# Substitutions in a minibinder against a MoaD/ThiS family protein

The starting design was a 74-residue minibinder that laid two helices against its target, a MoaD/ThiS family protein from Actinomycetota. All structures and binding outcomes here were computed, not measured.

Target sequence: MEVDLTTFTREENVPVAVRIPTVFRKFTSGESQVQVDPGTIGDLIGQLDNRYPGFKRQVLTDDGSLHRFVNVYVNDEDIRYIERLDTRATEGDTVSLLPSVAGGSDRLDDRGH

Starting binder sequence: SREEEIEEIEEDLEDLRQFIVIFFELIENFKEKLEAGEEISEKEEKENRHYAELYADARRAYAELKARLEALQQ

Folding the sequences together gives this model.
């Protein structure tokens, strides 16, 4: 009993939550959110692939870059404007896999139409 | 709770809708290359097969979530 309380209080590392879009859910055994250890986005994808073999190829091309249909966000920031797969997710961050057209309004109208 | 589940489903449906559009466009682009007689690499063919699988999965998931949403709103 005393050891249980000590062990419980020592769990101070807060994992990163990865939100899995429904299109990838069959590759995570139906999980819509998976917790992983902090690290770069590339590290997190590797952790997911270790737990769910085949997941990485759904998100990364053979060359190791993101497929063009998916974007990754760390707490609402698109990693393309940070360091891409080298972007770090830290304790308590939420990482979201979203359609590539989601997010910012980069419509053609930006050019004064 | 029921309200939380409804909101999650609605978010998932919106994401699925956007994925479906993207996959459809990628598949159509591949088809246009074939119809134009362009050479298609093994990488492109593999990618298109992957897009087609994801497209079908996304449409199936959309229908399933839509039905669940309707059941929750009874």
């Amino acid at each position: 009993m005393e050891v249980d309380l000590t062990t419980f209080t020592r769990e101070e590392n807060v994992p990163v939550a990865v939100r899995i879009p429904t299109v990838f859910r069959k590759f995570t055994s139906g999980e819509s959110q998976v917790q992983v250890d902090p690290g770069t986005i590339g590290d997190l994808i590797g952790q997911l692939d270790n737990r769910y073999p085949g997941f990485k190829r759904q998100v990364l091309t053979d060359d190791g870059s993101l497929h063009r249909f998916v974007n990754v966000y760390v707490n609402d920031e698109d990693i393309r404007y940070i360091e891409r797969l080298d972007t770090r997710a830290t304790e308590g961050d939420t990482v979201s896999l979203l359609p590539s057209v989601a997010g910012g309004s980069d419509r053609l109208d930006d050019r004064g139409h | 709770s029921r309200e939380e589940e409804i909101e999650e489903i609605e978010e998932d449906l919106e994401d699925l809708r956007q994925f479906i559009v993207i996959f459809f466009e990628l598949i159509e682009n591949f088809k246009e290359k074939l119809e134009a007689g362009e050479e298609i690499s093994e990488k492109e063919e593999k990618e298109n097969r992957h897009y087609a699988e994801l497209y079908a999965d996304a449409r199936r998931a959309y229908a399933e979530l839509k039905a669940r949403l309707e059941a929750l709103q009874q």

On the binder's helix 1, F19, I22, F23 and L26 covered a largely hydrophobic patch around target V23, F69 and P99, flanked by binder D15, L16 and Q18. From helix 2, Y51 and L54 also met target F69, while K46 and D57 formed salt bridges with target D62 and K26. Each mutant was made from the baseline, the best design up to that point.

## F19->M

The complex bearing F19->M was predicted to be far looser than the starting one. The ring of F19 had nestled among target P21, V23, F69, L98 and P99, and with methionine the binder could not be placed reliably. A slimmer, flexible chain probably could not fill this site.

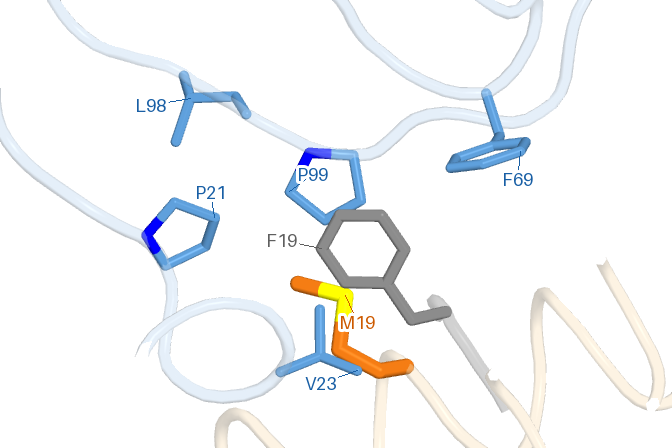
F19->M, with the old side chain in gray, the new one in orange, and target P21, V23, F69, L98 and P99 in blue. In every panel, a dashed line is a polar contact in that particular model; a bond that most other predictions lack is treated as absent in the text.

## Q18->R

Predicted affinity for Q18->R was essentially unaltered, and the baseline stood. Glutamine had lain against target P99 and V101, whereas arginine kept only P99. Elsewhere, binder Y51 gained a hydrogen bond to target R68.

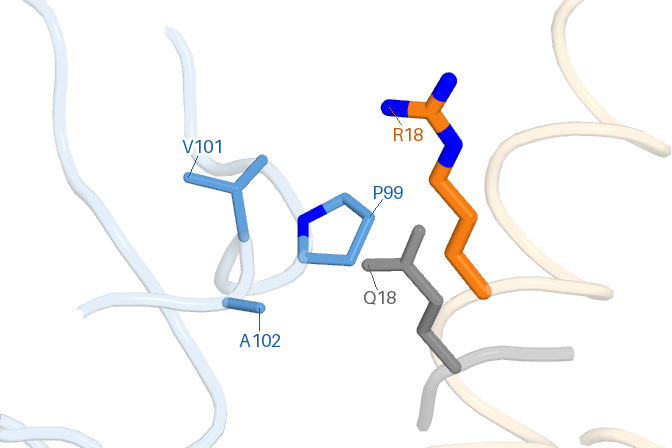
Q18->R beside target P99, V101 and A102.

## F23->Y

F23->Y was computed to yield a far looser binder. F23 had rested on target V23 and F69, and the mutant found no dependable binding arrangement. The added hydroxyl probably faced a nonpolar site with no room or hydrogen-bond partner for it.

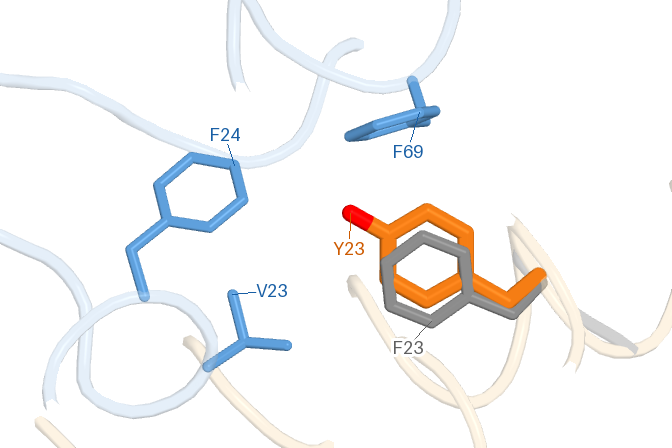
F23->Y laid onto the earlier design's pose, with target V23, F24 and F69.

## A61->N

With A61->N, the modelled complex was about as tight as the baseline, which was retained. Both side chains at this helix 2 position only grazed target T22. Binder D12 gained contact with that threonine, while binder D15 left target P99.

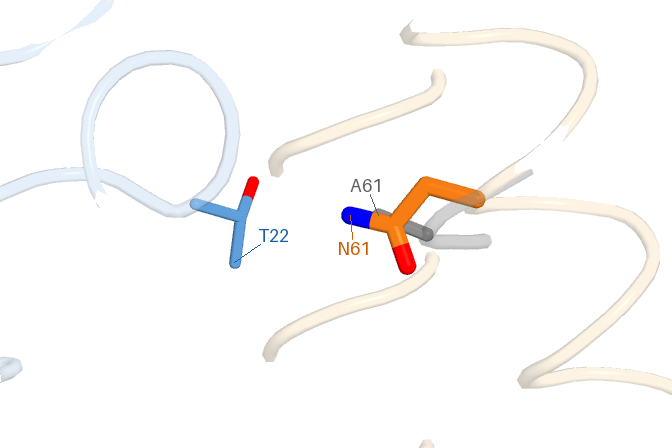
A61->N near target T22.

## D15->E

Predicted affinity improved with D15->E, and this mutant became the baseline. Aspartate had touched only target P99. Glutamate also lay against target P21 and T22, hydrogen bonding to both the backbone and side chain of the latter. Its extra methylene apparently brought the carboxylate within reach. Binder D12 also met target T22, while binder L26 lost contact with target F69.

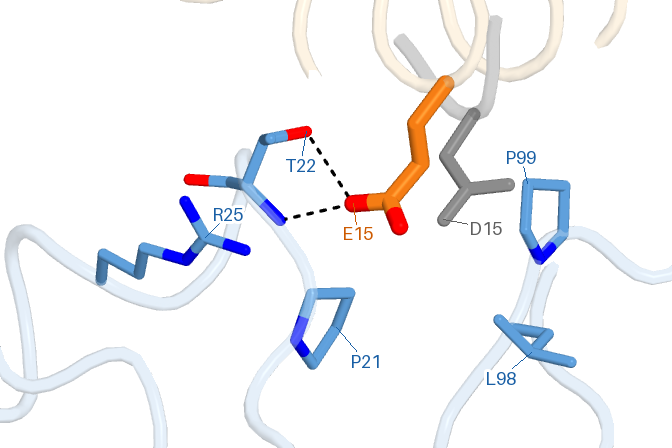
D15->E among target P21, T22, R25, L98 and P99.

## N29->E + L34->E + E45->R

Applied together, N29->E + L34->E + E45->R yielded a tighter predicted binder, and all three were carried forward. On helix 1, N29 had lacked a stable partner, but E29 formed a salt bridge with target R68. Binder positions 34 (helix 1) and 45 (helix 2) made no lasting target contact before or after. The new charge pair was a plausible cause, though no mutant isolated it.

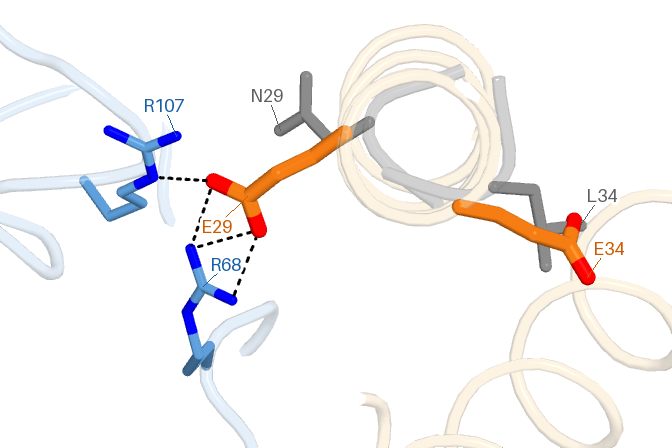
N29->E + L34->E, with target R68 and R107.

## Y51->S

The complex bearing Y51->S was expected to be about as tight as the baseline, so tyrosine stayed. Serine only brushed target F69, where the ring had rested, and binder D12 and E15 lost contacts with target T22. Binder H50 settled against target Q58 and F69, and binder L16 against target V23, perhaps compensating.

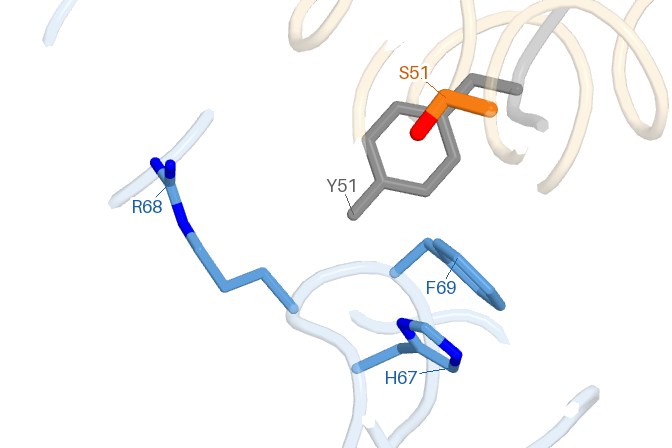
Y51->S beside target H67, R68 and F69.

## L26->F

Computed affinity was compromised by L26->F. Like the baseline's leucine, phenylalanine contacted target R68 and F69, but binder F23 lost its contact with target V23. The larger ring may have disturbed its neighbor's fit.

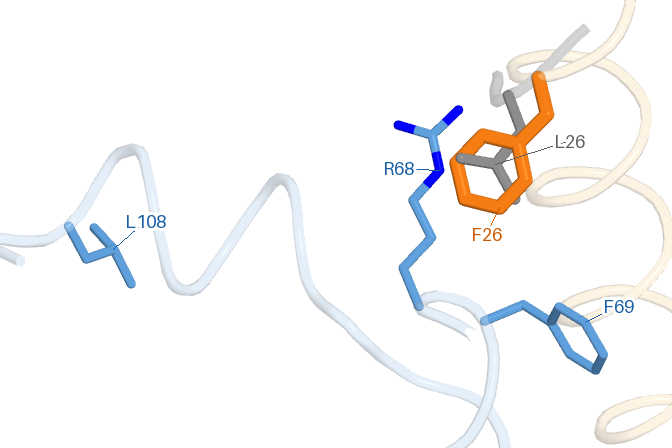
L26->F with target R68, F69 and L108.

## I22->L + F23->Y + D57->Y

I22->L + F23->Y + D57->Y gave a far looser predicted binder, with no trustworthy placement on the target. Previously, I22 had touched target F69 and P99 through V101, F23 had met target V23 and F69, and D57 had paired with target K26. F23->Y alone had been similarly damaging and could account for the result, leaving the other substitutions' effects unknown.

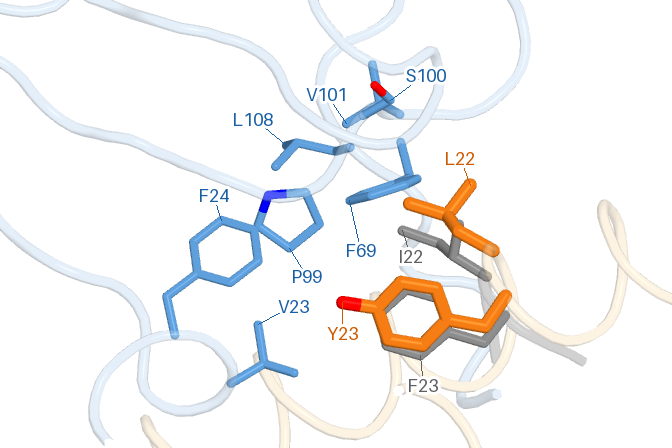
I22->L + F23->Y amid target residues including V23, F69, P99 and V101.

## L54->V

The complex bearing L54->V was predicted to be far looser. Leucine had reached from helix 2 to target F69, whereas valine merely skimmed target Q58. Binder E15 also lost its packing against target T22. Valine was probably too short to cover the target's ring, and its beta branching also suits helices less well.

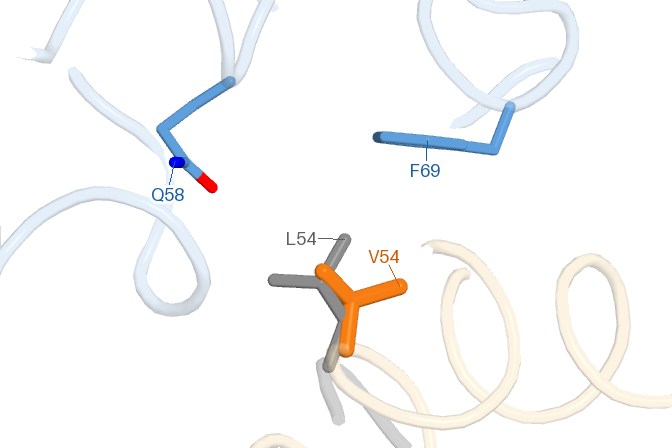
L54->V with target Q58 and F69.

## L26->A

Predicted affinity fell sharply with L26->A. Leucine had leaned on target R68 and F69, while alanine held no persistent contact. Together with the phenylalanine mutant, this suggested a site sized for a medium hydrophobic side chain.

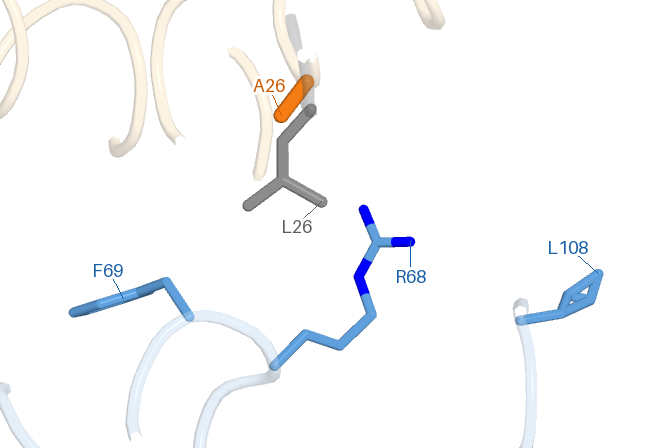
L26->A with target R68, F69 and L108.

## E47->N

E47->N was computed to yield a tighter binder, which became the baseline. On helix 2, glutamate had only grazed target T61, and asparagine lightly touched target T61 and H67. These marginal contacts did not explain the gain, although removing a negative charge near target D62 may have helped.

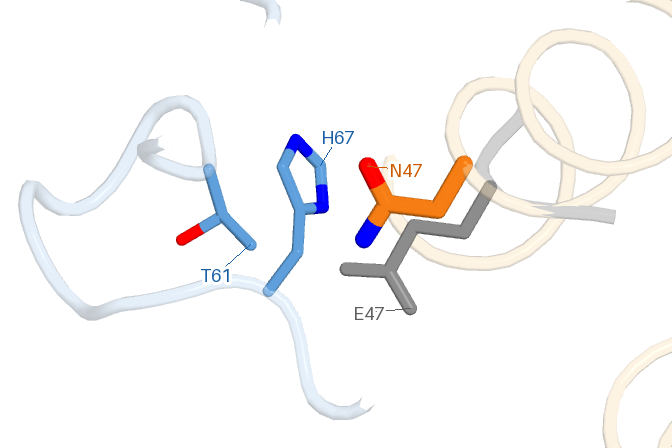
E47->N near target T61 and H67.

## D12->Q

With D12->Q, the modelled complex was looser than the baseline. On helix 1, D12 had lain against target T22 and formed a salt bridge with target R25. Glutamine offered only a hydrogen bond to the threonine, and binder E15 lost its packing there. That bond probably could not replace the charge pair.

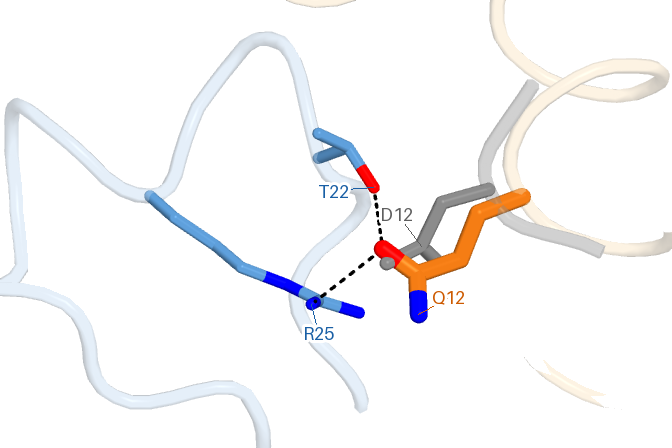
D12->Q beside target T22 and R25.

## A61->L

Expected affinity dropped with A61->L. Alanine had no stable contact in this baseline, while leucine reached target T22. Binder D12 traded packing for a hydrogen bond there, and binder E15 lost its packing and side-chain hydrogen bond to the same residue. Leucine may have crowded a spot that asparagine had earlier only brushed.

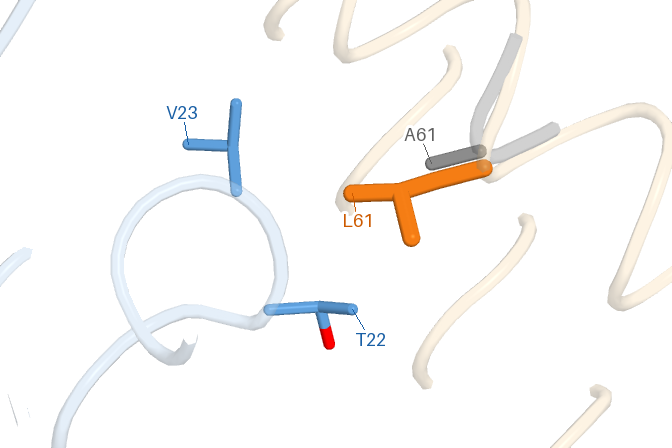
A61->L beside target T22 and V23.

## Q18->A + I22->V + K43->L

Q18->A + I22->V + K43->L yielded a binder predicted to match the baseline, and none was kept. A18 still touched target P99, while V22 retained target F69 but gave up P99 and S100. On helix 2, L43 met target D62 and D63, where lysine had made no lasting contact. Binder E15 and F23 lost some packing, so gains and losses may have cancelled.

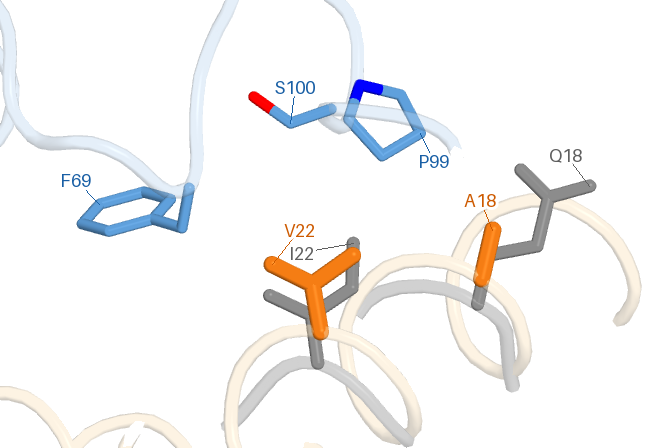
Q18->A + I22->V, with target F69, P99 and S100.

## E10->K

The complex bearing E10->K was computed to be about as tight as the baseline, and E10 stayed. Neither side chain at this helix 1 position engaged the target, which probably explained why reversing the charge mattered little.

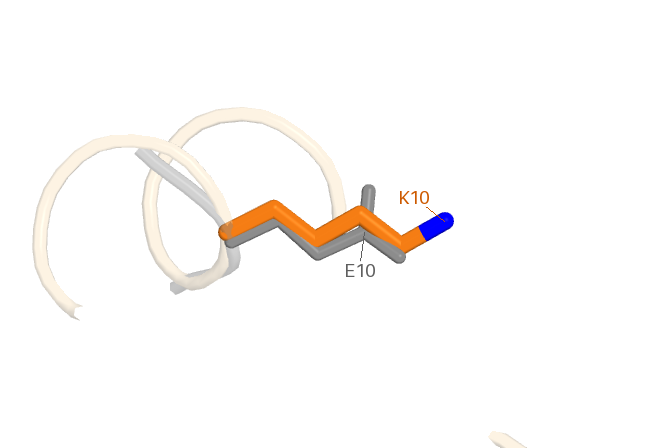
E10->K, with no target residue close enough to draw.

## D57->L

Predicted affinity was compromised by D57->L. The salt bridge to target K26 gave way to packing against target V23, K26 and F27. Binder L16 and L54 also gained contacts, while binder D12 and E15 lost some with target T22. The added nonpolar contact apparently did not repay these losses.

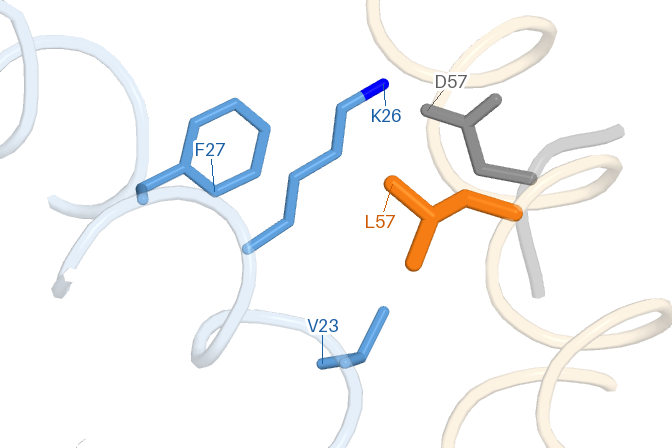
D57->L among target V23, K26 and F27.

## I22->R

I22->R gave a binder of roughly equivalent predicted affinity and was not adopted. Arginine kept isoleucine's contacts with target F69 and S100, exchanged target P99 for A102, and hydrogen bonded to target S100 and the backbone of target R68. Binder K43 also paired with target D63. Repulsion from target R68 and lost packing around target T22 may have offset these gains.

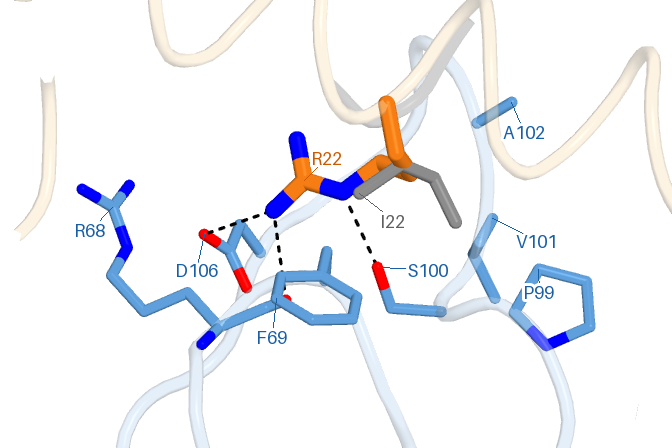
I22->R amid target residues including R68, F69, S100 and A102.

## The design with D15->E + N29->E + L34->E + E45->R + E47->N

The best design carried these five substitutions. It was predicted to bind far better than the start, with a confidently modelled interface.

Final binder sequence: SREEEIEEIEEDLEELRQFIVIFFELIEEFKEKEEAGEEISEKERKNNRHYAELYADARRAYAELKARLEALQQ

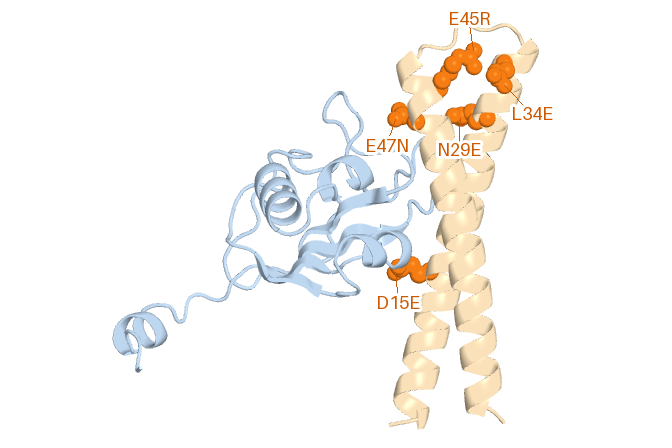
The final complex, with the target in pale blue, the binder in pale orange, and side chains that differ from the start as orange spheres.

## What this target wanted from a binder

The predictions favored a closely fitted hydrophobic core over target V23, F69 and P99, with phenylalanine at binder positions 19 and 23 and leucine at 26 and 54. Around it they favored acidic side chains: E15 reaching target T22, D12 paired with target R25, D57 with target K26 and, less certainly, E29 with target R68. At binder position 47, however, neutral asparagine was preferred to glutamate. Binder positions 10, 18, 22 and 51 each tolerated a very different side chain.

The changes to avoid, by these predictions, were shrinking the core residues, adding a hydroxyl at 23, placing a ring at 26 or leucine at 61, and trading the salt bridges at 12 or 57 for neutral contacts.